# Helical recognition of a DinB-like protein

The surface covered by the binder was largely helical, a strip of aromatic and aliphatic side chains bordered by charged residues and polar loops. It belonged to a DinB-like domain-containing protein from Bacteroidota, and its partner was a minibinder of 67 residues.

Target sequence: MPTPETTAAEWWQRGPLEGLLPVFQPSAHAILQARDELMHALTDFPDALLWQPLYGMASVGFHLQHITGVLDRLLTYAQGLSLTNEQLQYLQQEGKADGNQTCSELLFRVSYQVHKTLAAVGKMQADAPELIRTIGRKKIPTTQLGLVFHAAEHMMRHTGQVLVTARVQLELYQQATQKE

Starting binder: FSKKFMKEELRQFKKLVKRILKEKDNSKSSKFTRKEIEEYLEFIGSFYGDDFDESSSSKKSKSKSKK

The binder's first helix laid F13, L16, V17 and I20 around target F108, with E9, R19 and E23 making polar contacts nearby. Its second helix set Y40 and F43 against target Y112 and H115. Each trial introduced one or more swaps into the incumbent, the best binder up to that point. All structures and outcomes came from computation, not experiment.

## Trial 1: R19T, E23R and E39W

When introduced into the binder, R to T at position 19, E to R at position 23 and E to W at position 39 impaired predicted binding. R19 had formed a salt bridge with target D44, and E23 had hydrogen-bonded to target T102 and S104, whereas E39 only grazed target Y112. The variant could not be placed reliably, so disruption of those polar links was only a plausible explanation.

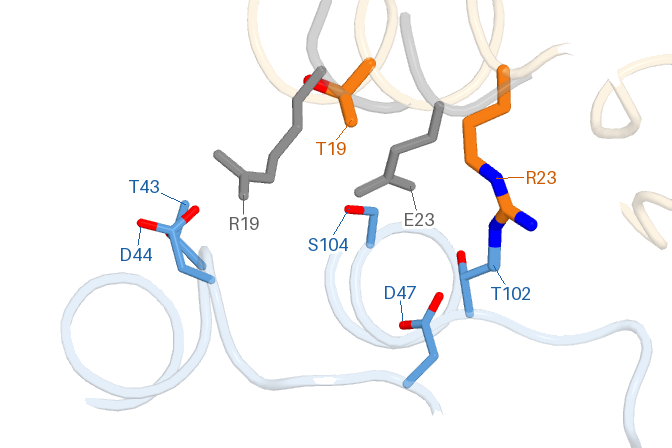
The E23R and R19T swaps, old side chains gray and new ones orange, beside target T43, D44, T102 and S104 in blue. The close-ups each come from a single predicted structure, whose polar contacts are dashed; the text follows the consensus of the predictions, so the two can differ.

## Trial 2: F1K, E23Y and F47Y

Against the incumbent, F to K at position 1, E to Y at position 23 and F to Y at position 47 were computed to be worse. F1 had rested on target L17, L20 and L118, and F47 on target A119 and K123. Lysine may have suited the leucine patch poorly, but E23's hydrogen bonds were also at stake, and no dependable structure emerged.

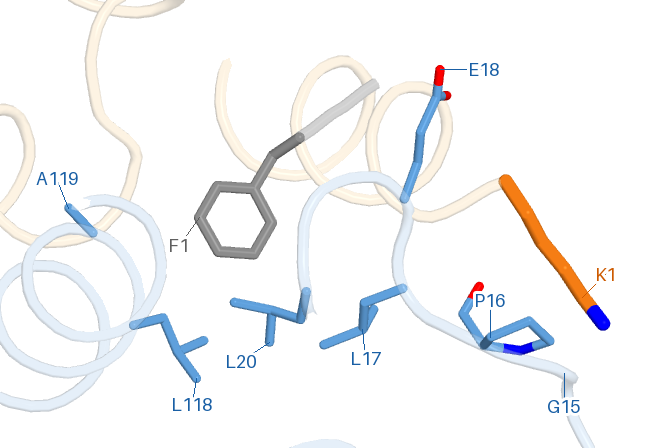
The F1K swap, laid onto the earlier pose, near target L17, L20 and L118.

## Trial 3: F32I and E36R

Swapping F to I at position 32 and E to R at position 36 left predicted affinity about as it was. Both second-helix residues had engaged target R109. I32 made no lasting contact, and R36 replaced a salt bridge with neighboring positive charges, suggesting that the original contacts contributed little. The starting design remained the incumbent.

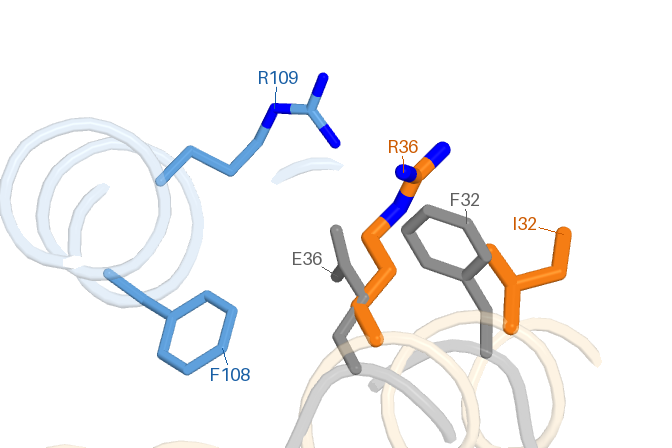
The E36R and F32I swaps beside target F108 and R109.

## Trial 4: L16Y and R19E

For L to Y at position 16 with R to E at position 19, the prediction was a loss in affinity. L16 had fitted among target M39, S104, L107 and F108, where tyrosine might be too bulky, and E19 would bring negative charge toward target D44. Without a trustworthy pose, both explanations remained inferences.

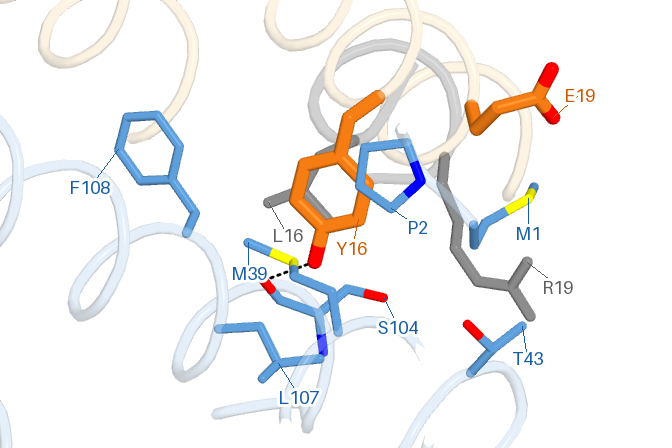
The L16Y and R19E swaps with target M39, T43, S104, L107 and F108.

## Trial 5: F1M and E36R

Introducing F to M at position 1 and E to R at position 36 impaired modelled binding. The swaps removed the ring on the target's leucine patch and the acid paired with target R109. The new arrangement was uncertain, and neither swap could be blamed alone.

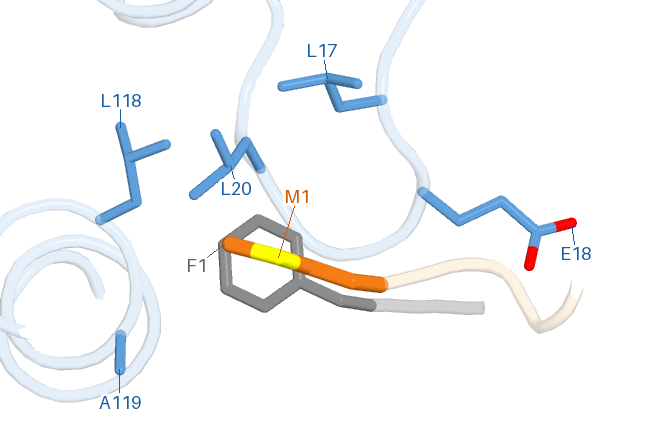
The F1M swap near target L17, L20 and L118.

## Trial 6: E36D and S46E

Compared with the incumbent, E to D at position 36 with S to E at position 46 was predicted to bind better. The shorter D36 kept the salt bridge to target R109, while position 46, farther along the second helix, had no stable partner before or after. The contacts did not explain the gain. Both swaps were carried forward.

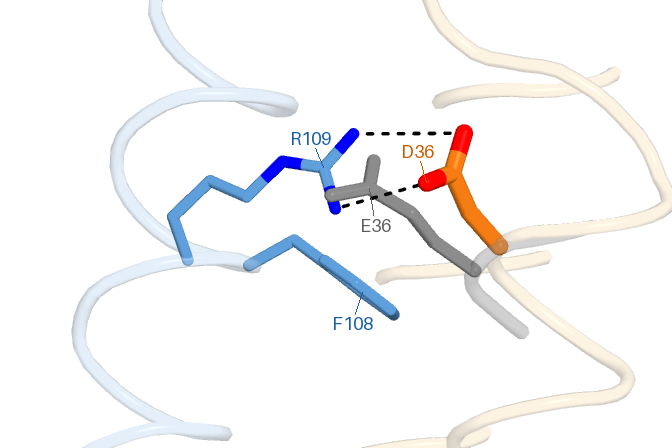
The E36D swap beside target F108 and R109.

## Trial 7: R19E

The single swap of R to E at position 19 greatly weakened predicted affinity. Arginine had paired with target D44 and hydrogen-bonded to the target's S104 and T43 backbone. The variant had no reliable pose, but glutamate presumably lost those bonds and repelled the aspartate.

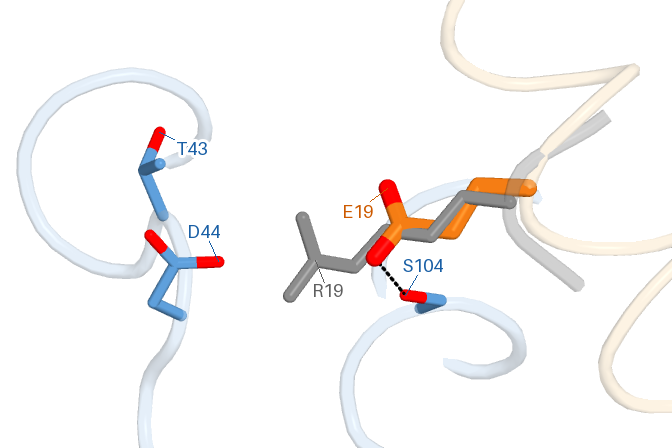
The R19E swap with target T43, D44 and S104.

## Trial 8: I20A and F43L

The expected result of I to A at position 20 and F to L at position 43 was a large loss in affinity. I20 had lain against target S104, E105 and F108, and F43 against target Y112, H115, K116 and A119. Shrinking side chains on both helices may have removed too much packing, although no clear structure showed which mattered.

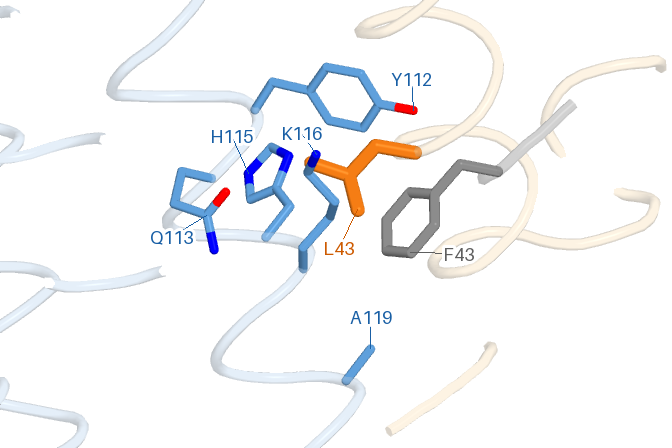
The F43L swap, laid onto the earlier pose, near target Y112, H115, K116 and A119.

## Trial 9: E23V

Introduced alone, E to V at position 23 impaired predicted binding. Valine's side chain cannot accept the hydrogen bonds that glutamate took from target T102 and S104. The variant's placement was uncertain, but losing these bonds would also fit the earlier results with arginine and tyrosine.

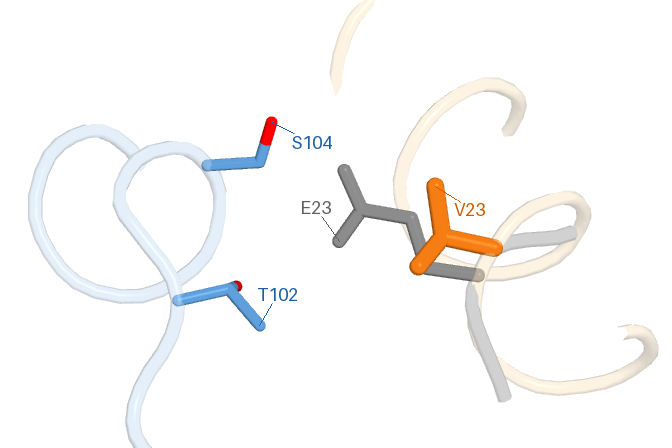
The E23V swap beside target T102 and S104.

## Trial 10: E9T, S29L and D36Y

Relative to the incumbent, E to T at position 9, S to L at position 29 and D to Y at position 36 were computed to be better. The binder shifted. Y36 exchanged a salt bridge for broad packing against target T68, F108, R109, Y112 and Q113, hydrogen-bonding to the last. Loop position 29 traded a hydrogen bond to target N100 for contact with target E105, while T9 gave up glutamate's bonds to target R35 and H115. The tyrosine's reach plausibly outweighed the losses, though its effect was not isolated. All three swaps were kept.

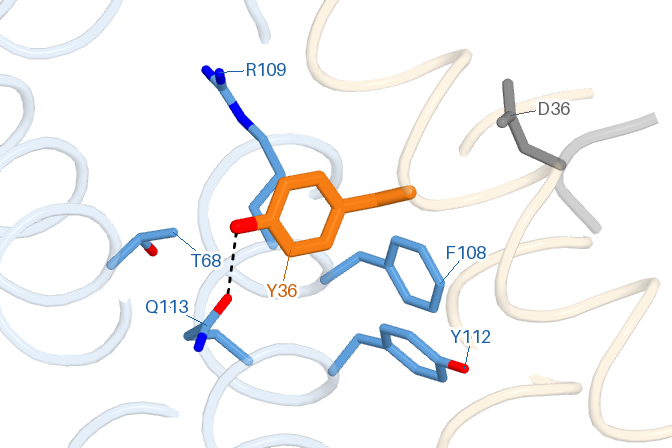
The D36Y swap, with the old binder laid onto the new pose, among target T68, F108, R109, Y112 and Q113.

## Trial 11: F43L

By itself, F to L at position 43 improved predicted affinity. In the shifted pose, F43 touched only target H115, as did leucine, so the contacts offered no clear reason. The contrast with trial 8 suggested that either binder A20 or the earlier pose accounted for that loss. L43 joined the incumbent.

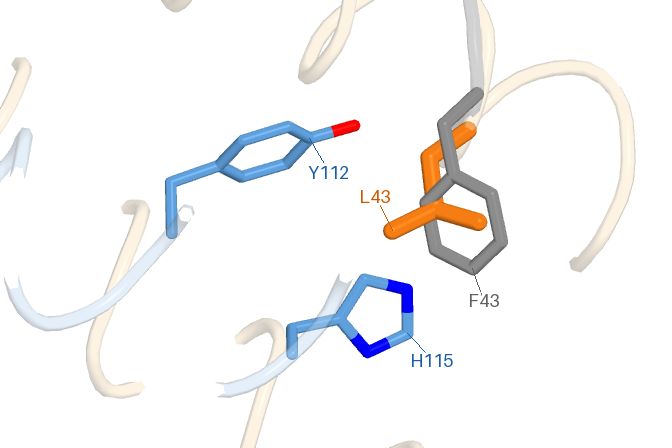
The F43L swap beside target Y112 and H115.

## Trial 12: F1M and D51T

For F to M at position 1 with D to T at position 51, the prediction was a gain in affinity. Binder M1 kept contact with target L20 and L118, exchanged target A119 for L17, and formed a backbone hydrogen bond with target E18, which binder S2 now also touched. Position 51 made no persistent contact either way. Flexible methionine may have suited this pose better than the one it entered in trial 5. Both swaps were retained.

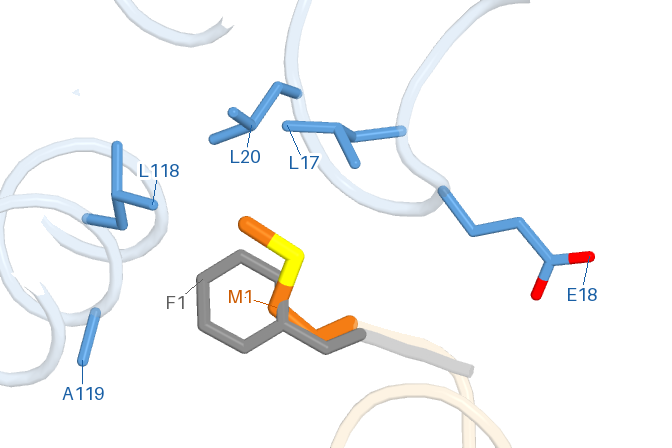
The F1M swap with target L17, E18, L20, L118 and A119.

## Trial 13: M1Y and I20L

Placed in this binder, M to Y at position 1 and I to L at position 20 impaired modelled binding. Y1 left target L17 and L20 and hydrogen-bonded to the target backbone at H115 and A119. Binder L20 kept isoleucine's partners, while Y36 lost target T68 and gained target K116. The new bonds apparently did not compensate for the altered packing.

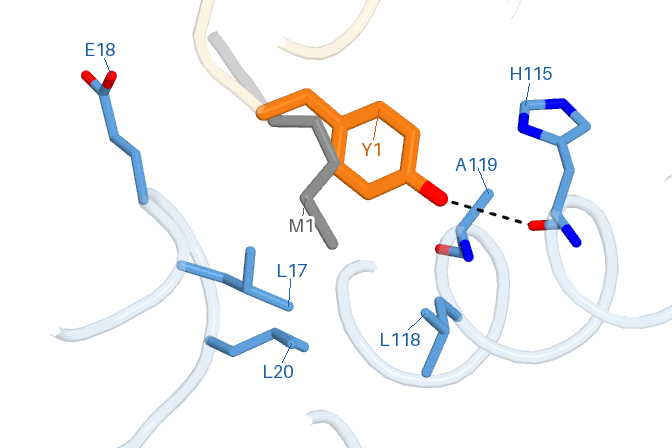
The M1Y swap near target L17, E18, L20, H115 and A119.

## Trial 14: T9E and Q12L

Set against the incumbent, T to E at position 9 with Q to L at position 12 was predicted to bind better. Unlike threonine, E9 formed a salt bridge with target R35 and a hydrogen bond with target H115. Where Q12 had merely brushed that arginine, L12 lay against both it and target M39. Charge pairing and nonpolar packing could each have helped, and both swaps were adopted.

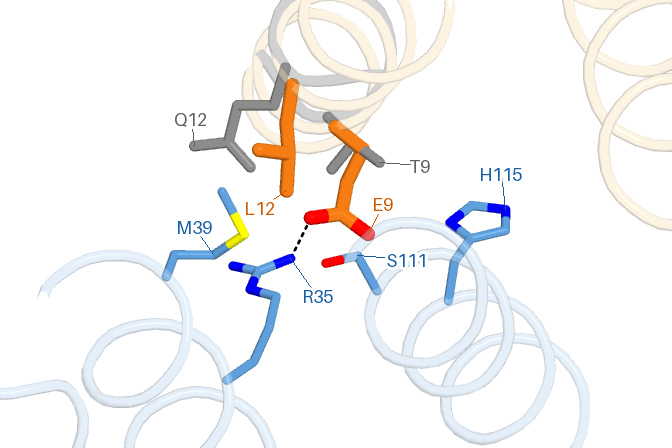
The Q12L and T9E swaps with target R35, M39 and H115.

## Trial 15: F13R, R19H and F32L

Together, F to R at position 13, R to H at position 19 and F to L at position 32 sharply weakened predicted affinity. R13 kept phenylalanine's neighbors but put positive charge in a largely aromatic site near target R35. H19 still bonded to target S104 but lost target T43 and D44, and either change could have been costly. L32 retained contact with target Y90 and R109, while Y36 lost some packing.

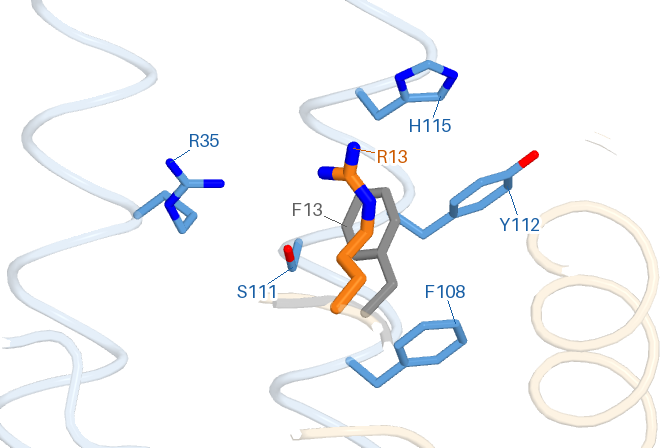
The F13R swap among target R35, F108, S111, Y112 and H115.

## Trial 16: I20D and F32L

The outlook for I to D at position 20 with F to L at position 32 was a large computed loss in affinity. F32 had leaned on target Y90 and R109. Aspartate at position 20 would bring charge against target F108 and close to the target's acidic E105, a likely mismatch, although no credible pose was obtained.

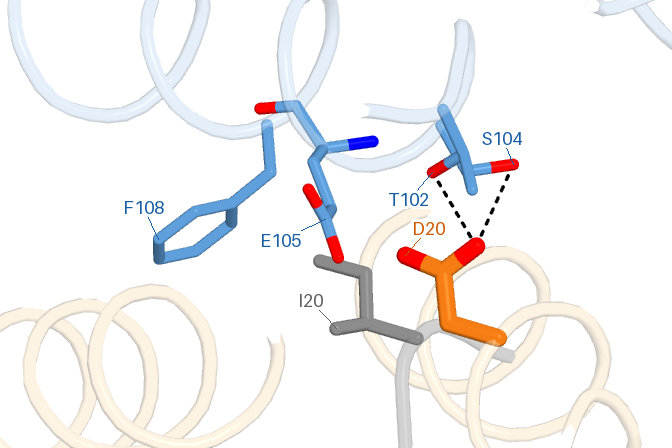
The I20D swap beside target S104, E105 and F108.

## Trial 17: L12I and E39T

When introduced together, L to I at position 12 and E to T at position 39 severely impaired predicted binding. By now E39 lay on target Y112 and paired with target K116, a salt bridge that threonine cannot make. Isoleucine's branching near the backbone might also have fitted target R35 and M39 poorly. The structure was too uncertain to separate these possibilities.

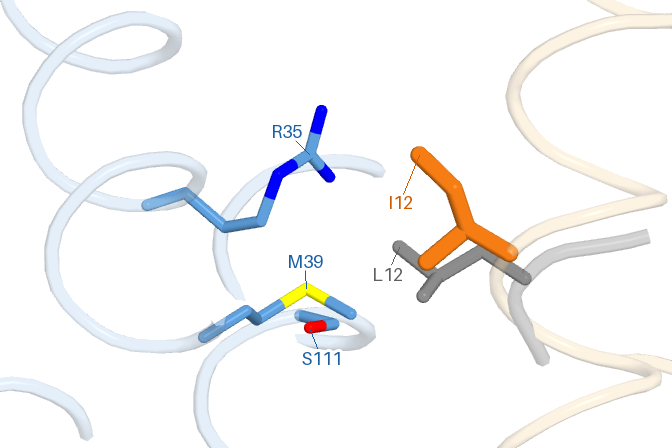
The L12I swap with target R35, M39 and S111.

## Trial 18: E9N, F13H and E39Q

Against the incumbent, E to N at position 9, F to H at position 13 and E to Q at position 39 were computed to be far worse. N9 and Q39 reduced the salt bridges with target R35 and K116 to hydrogen bonds. H13 kept phenylalanine's neighbors and added bonding to target S111, while L12 lost target M39. Neutral polar groups seemed poor substitutes for charge pairs and a nonpolar ring.

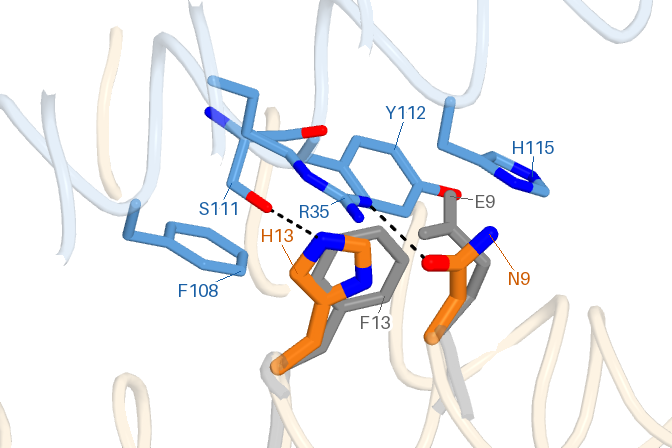
The F13H and E9N swaps among target R35, F108, S111, Y112 and H115.

## The resulting binder

The best design came from trial 14 and was predicted to bind far better than the start. It carried the new residues M1, L12, L29, Y36, L43, E46 and T51, with E9 restored.

Final binder: MSKKFMKEELRLFKKLVKRILKEKDNSKLSKFTRKYIEEYLELIGEFYGDTFDESSSSKKSKSKSKK

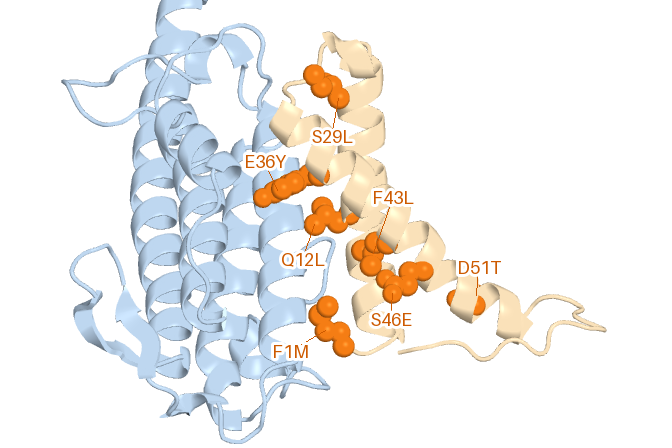
The final complex, target pale blue and binder pale orange, with side chains that differ from the start as orange spheres.

## What the target wanted from a binder

The predictions favored a nonpolar face on the first helix, with binder L12, F13, L16, V17 and I20 covering the patch around target M39 and F108. On the second helix, they favored a broadly packed tyrosine at position 36 and, in that pose, leucine at position 43 against target H115. Methionine served at position 1, although its partners varied and it finally rested only on target A119.

Around this core, the favored designs matched the target's polar groups: binder E9 with target R35, binder R19 with target D44, binder E39 with target K116, and binder E23 with the hydroxyls of target T102 and S104.

Single swaps gave the clearest predicted warnings, against an acid at position 19 and valine at position 23. Combined swaps suggested, less directly, avoiding polar or charged residues at positions 13 and 20, extra bulk at position 16, and loss of the acid at position 39.